The binder covered a surface of bacterial L-rhamnose 1-epimerase that ran from a stretch of helices, dotted with alanines and acidic side chains, past two strand residues to a loop of mixed charged and nonpolar character.

Target sequence: MSPRAPQRHAFVVGVRPEHRERYLDLHRAVWPQVEQTLREANITNYSIFLTGDTLFAYYEYVGDDHEADLARVAADPVSQEWWTHTDPCQRRIAEERVPGALWQPIDEIWHLS

Starting design, a 64-residue, three-helix minibinder: SDSKYFVPYLIRFEFMLKRLAEKGPNPEDLEDLKEGLEAIKEHGPDTPAYAEAYEKIAEYIENN

In silico complex, binder last:
Amino acid sequence: MSPRAPQRHAFVVGVRPEHRERYLDLHRAVWPQVEQTLREANITNYSIFLTGDTLFAYYEYVGDDHEADLARVAADPVSQEWWTHTDPCQRRIAEERVPGALWQPIDEIWHLS
Amino acid sequence: SDSKYFVPYLIRFEFMLKRLAEKGPNPEDLEDLKEGLEAIKEHGPDTPAYAEAYEKIAEYIENN
């Protein structure tokens, strides 16, 4: 039972066509420790969707300090090793709201609970 | 705002550079770094963290 309403986050990034199959293969069995780190960071309902060469990610955050929890995920050595496999499959998009990042946040324009 | 993603992203970038320094560059990683550097140059916020990231990335590219 969560006492806090979830905070919703969504992102987009490109997938390189030559690495599309690799990216999909990796996500058939995401490393358990990567999944555990995300759960410990209060991240839930995390999905990645693909259409054409565009990846869409969505997750909900149920913790007290999203920036601190996300920084903890970013600093996790196992997650960092995982990203050495997934990052080369991705392609930056033209809109860079977080300059330099692969995944870029997108706006929620409507919500129904 | 988007600023809540800045520091977590820069932490990932710092660790990526550390790994590249240990393992050596490859063409895909160098191209990715150049793209990231251009984005930071063009759109990066005026903060000490981004200024430091820019200098580190630029130095790595120049030396490899």

Every structure and effect here was predicted, and nothing was measured. Each mutant was compared with the working design, the best one so far. Residues belong to the binder unless labelled as the target's.

## Mutant 1: Y5L

Y5, in helix 1, hydrogen-bonded to target H9 and nestled among target H9, F11, H66, L70, V98 and P105. The predicted effect was strongly negative, with no reliable placement of the binder. Leucine probably could not replace the ring's breadth or the hydroxyl.

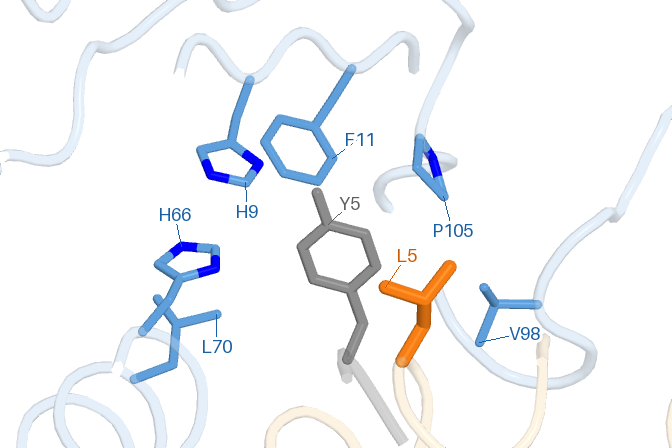
Y5L with target H9, F11, H66 and L70, showing the old side chain in gray, the new in orange and target residues in blue. In every panel, a dashed line is a polar contact in that particular model; some don't hold up in repeat predictions, and the text doesn't count them.

## Mutant 2: V7T+P8A

In helix 1, V7 grazed target E67, while P8 lay against target E67, L70 and A71. The pair had a positive predicted effect and entered the working design. T7 hydrogen-bonded to target E67, and A8 kept contact with target L70. Either the new bond or alanine's better fit to a helix could have helped.

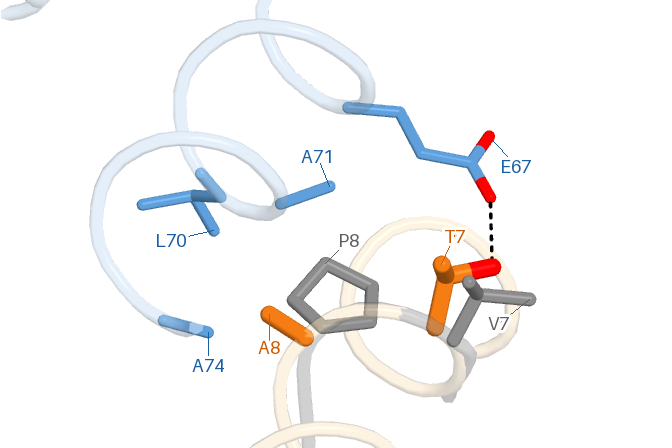
V7T+P8A with target E67, L70, A71 and A74.

## Mutant 3: F6I+D32F+I40Q

F6, in helix 1, covered target V98 and P99. In helix 2, D32 formed a salt bridge with target R92, and I40 touched target P99. The predicted effect was negative. F32 traded the bridge for packing against target R92 and L102, while I6 and Q40 both lost target P99. Any of these losses could have mattered.

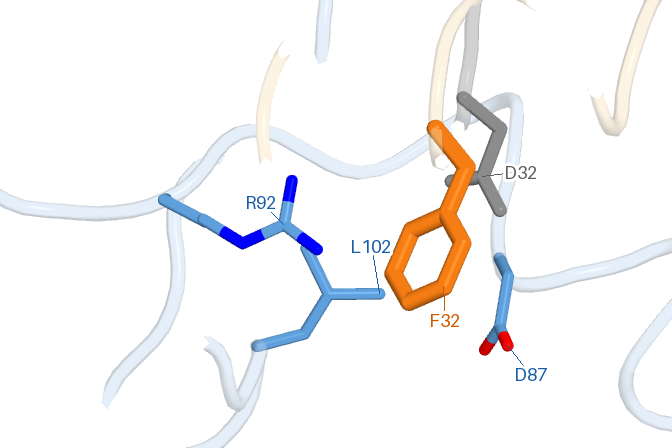
D32F with target D87, R92 and L102, the old binder overlaid on the new pose.

## Mutant 4: D2Y+G44P+E62K

D2, in helix 1, paired with the charge of target R97. G44, in a loop, brushed target P99, and E62, in helix 3, had no lasting contact. Together the mutations had a negative predicted effect. Y2 lay against target R97, V98 and P105, while P44 and K62 made no steady contact. The added packing may not have repaid the lost salt bridge.

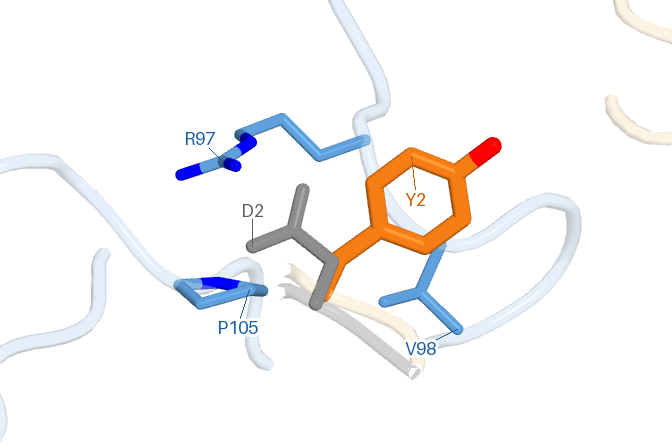
D2Y with target R97, V98 and P105.

## Mutant 5: Y9S+R19L

Y9, in helix 1, rested on target V98, G100 and A101 and hydrogen-bonded to that glycine's backbone. Further along, R19 formed a salt bridge with target E81. The predicted effect came out negative. S9 only skimmed the target loop, and L19 hardly reached target T84. Serine was probably too small, though its part was not isolated.

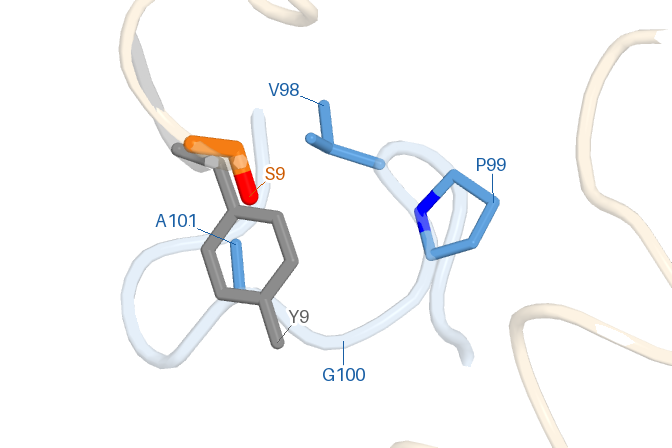
Y9S with target V98, P99, G100 and A101.

## Mutant 6: Y5A

Y5 occupied the pocket beside target H9 and F11. With alanine there, the predicted effect was strongly negative. No dependable binding position emerged, plausibly because a methyl group would leave the pocket mostly empty.

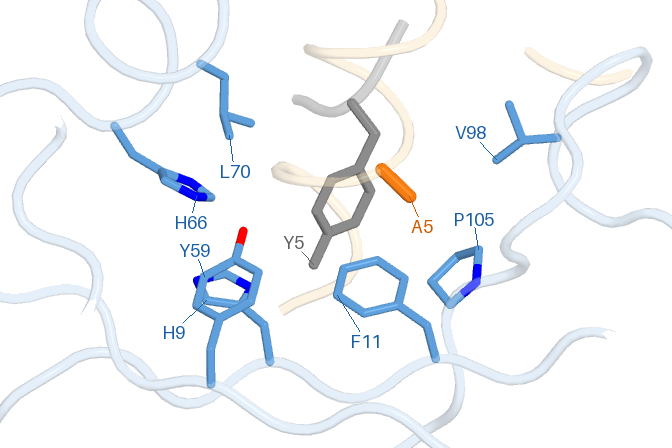
Y5A with target H9, F11, H66, L70, V98 and P105.

## Mutant 7: Y5I+R12I

Two helical turns from the pocket-filling Y5, R12 touched target A74 and W83 and formed a salt bridge with target D87. A large negative predicted effect followed, and the binder's placement became uncertain. Losing tyrosine might alone explain this, leaving the role of R12I unresolved.

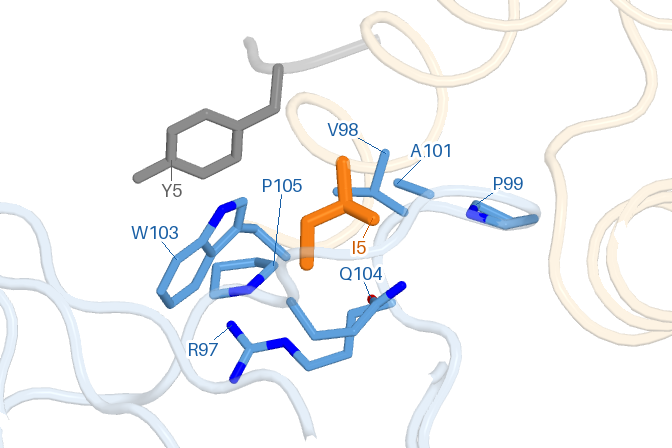
Y5I overlaid on the earlier pose, with target R97, V98, P99 and P105.

## Mutant 8: R19E

R19 paired with the opposite charge of target E81. The predicted effect of reversing it was positive, and E19 joined the working design. Glutamate made no lasting target contact, so the contacts did not explain the gain.

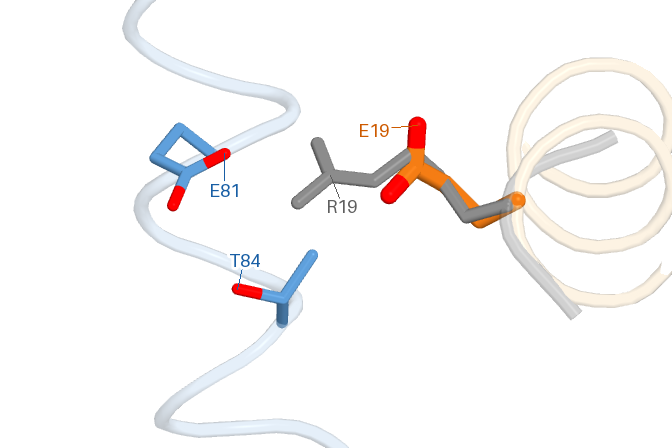
R19E with target E81 and T84.

## Mutant 9: Y5R+R12E

Y5 sat among largely nonpolar and aromatic target residues, and R12 paired with target D87. The predicted effect was strongly negative, leaving no trustworthy model of the complex. Burying a charge and placing one acid near another were both plausible costs.

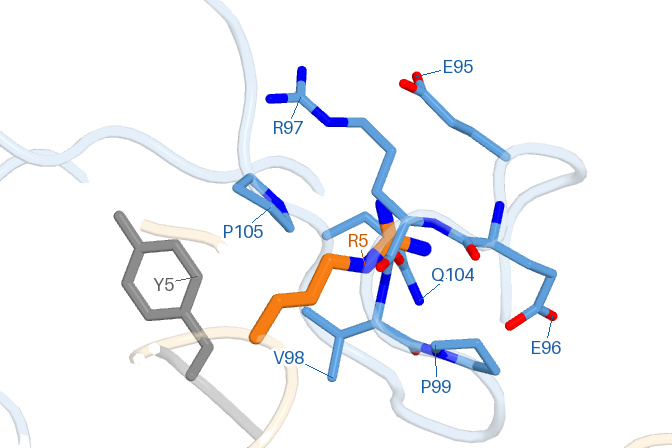
Y5R overlaid on the earlier pose, with target E96, R97, V98 and P105.

## Mutant 10: K4P

K4, early in helix 1, lightly touched target H9 and E67. Proline had a large negative predicted effect. P4 rested on target E67, but Y5 lost its packing against target H9, and A39 and H43 lost target E96. Proline's rigid backbone may have shifted how the helix sat.

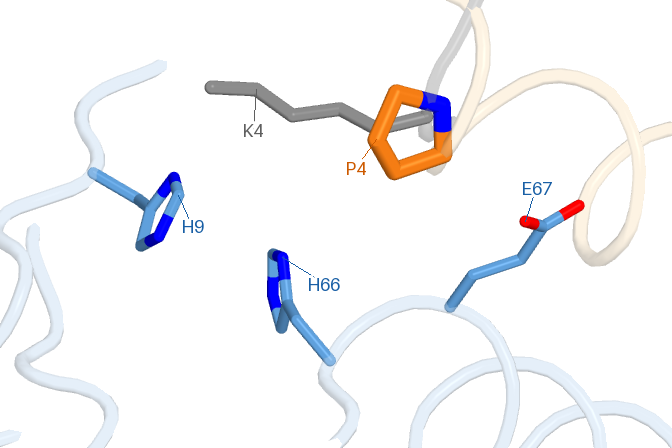
K4P with target H9, H66 and E67.

## Mutant 11: S3D+K4P+M16K

In helix 1, S3 and K4 both grazed target E67, while M16 had no regular partner. The predicted effect was strongly negative. D3 made no steady contact, P4 met target E67, and K16 gained a salt bridge to target D87. Y5 again lost its packing against target H9, suggesting that K4P was responsible.

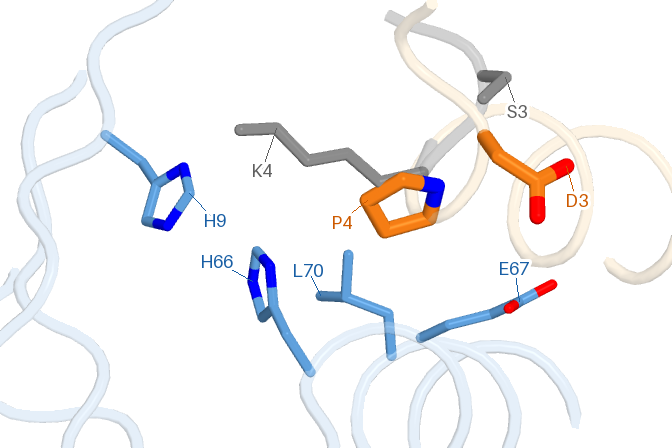
S3D+K4P with target H9, H66, E67 and L70.

## Mutant 12: S3D+M16K+E19R

S3 brushed target E67, and neither M16 nor E19 engaged the target steadily. The predicted effect was strongly positive, and all three mutations entered the working design.

D3 had no stable partner, but K16 formed a salt bridge with target D87. The restored R19 bridged to target E81, touched target T84, and hydrogen-bonded to target Q80 and the backbone of target P77. K23 also paired with target E81. This row of positive charges probably complemented the acidic surface, although no mutation could be credited alone. Since R19E had helped earlier, arginine's value apparently depended on its neighbours.

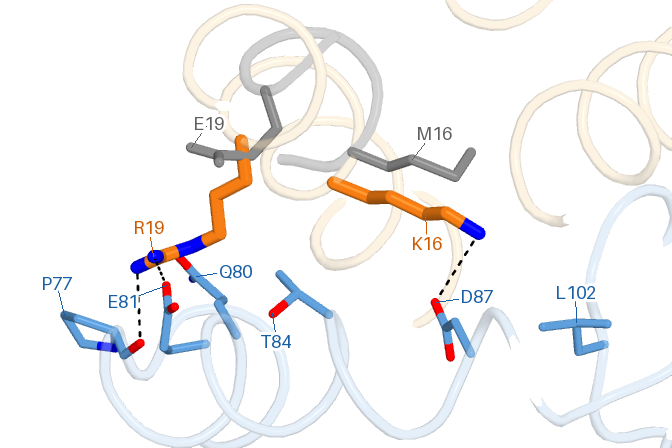
M16K+E19R with target P77, Q80, E81, T84 and D87.

## Mutant 13: E28N

E28, in helix 2, lay against target R16, H19 and P88 and hydrogen-bonded to the first two, close to the like charge of target E18. Asparagine's predicted effect was strongly negative. N28 held none of these contacts, and R19 lost its bond to target P77. The longer side chain's reach seemingly outweighed any repulsion.

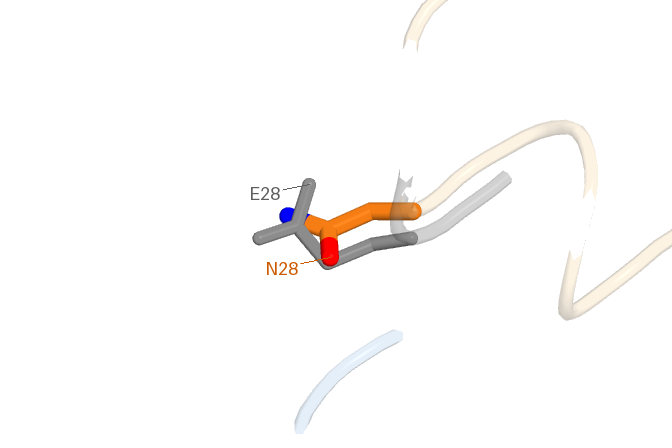
E28N, with the old binder overlaid on the new pose and no target residue near enough to draw.

## Mutant 14: F6L

F6 rested on target V98 and P99. The mutation produced a large negative predicted effect. L6 only grazed target V98, which Y5 also ceased to pack against. Being nonpolar was apparently insufficient without the broad ring.

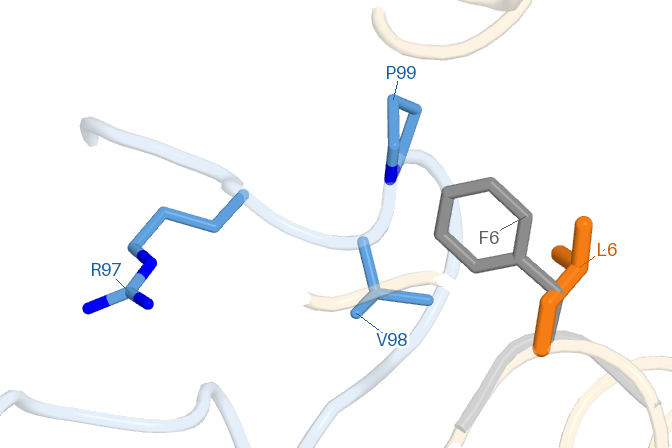
F6L with target R97, V98 and P99.

## Mutant 15: F6D

Here aspartate replaced the ring covering target V98 and P99. The predicted effect was strongly negative. D6 scarcely reached target V98, and distant R19 lost several contacts. As with leucine, lost coverage of the loop was a likely cause.

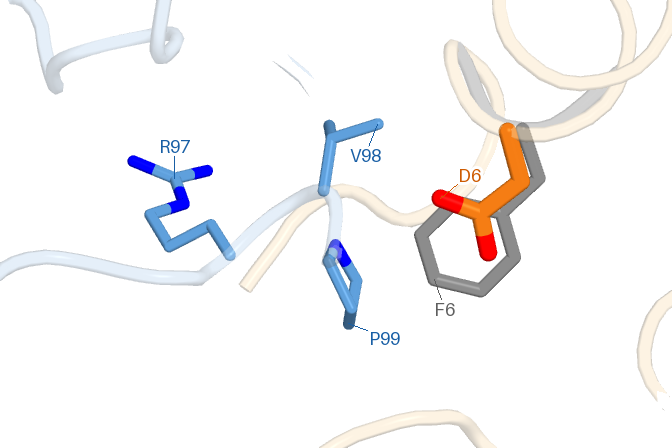
F6D with target R97, V98 and P99.

## Mutant 16: K16Y+H43N

K16 paired with target D87, while H43, in helix 2, touched target E96 and P99. The combined predicted effect was strongly negative. Y16 found no steady partner, N43 kept only target P99, and Y5 and F6 lost some packing. The missing salt bridge, reduced loop contact or both could have been responsible.

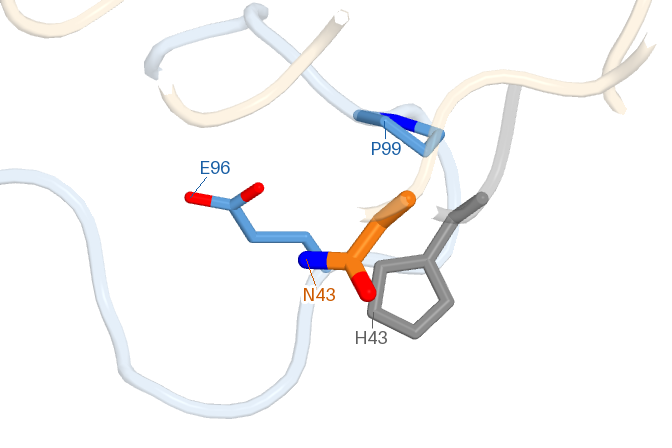
H43N with target E96 and P99.

## What the predictions favored

Mutant 12 was the best overall, with a strongly positive predicted effect relative to the start and a confidently modelled interface. It carried S3D+V7T+P8A+M16K, position 19 having returned to arginine.

Final sequence: SDDKYFTAYLIRFEFKLKRLAEKGPNPEDLEDLKEGLEAIKEHGPDTPAYAEAYEKIAEYIENN

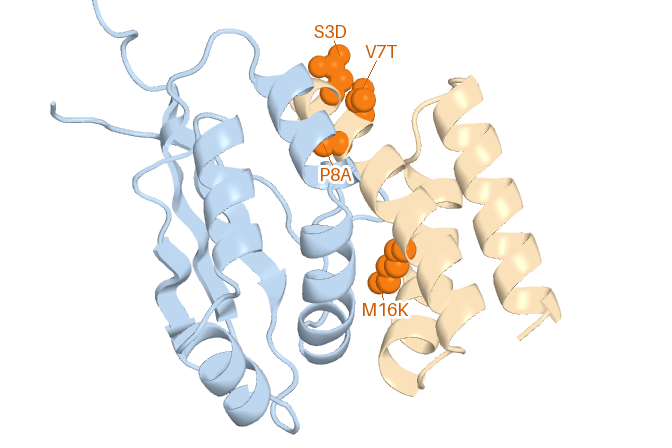
The final complex, with the target pale blue, the binder pale orange and side chains that differ from the start as orange spheres.

The predictions favored an interface carried by helix 1, with tyrosine at 5 in the pocket beside target H9 and F11, and phenylalanine at 6 on target V98 and P99. Combined mutations gave less direct support for tyrosine at 9 on the same loop, threonine at 7 with alanine at 8, and acids at 2 and 32 facing target arginines.

Toward target E81 and D87, the favored design presented positive side chains at 12, 16, 19 and 23, although the preference at 19 depended on context. From helix 2, it reached target R16 and H19 with glutamate at 28. The predictions argued against proline at 4, shortening E28 to asparagine, and giving up the aromatic rings at 5 and 6.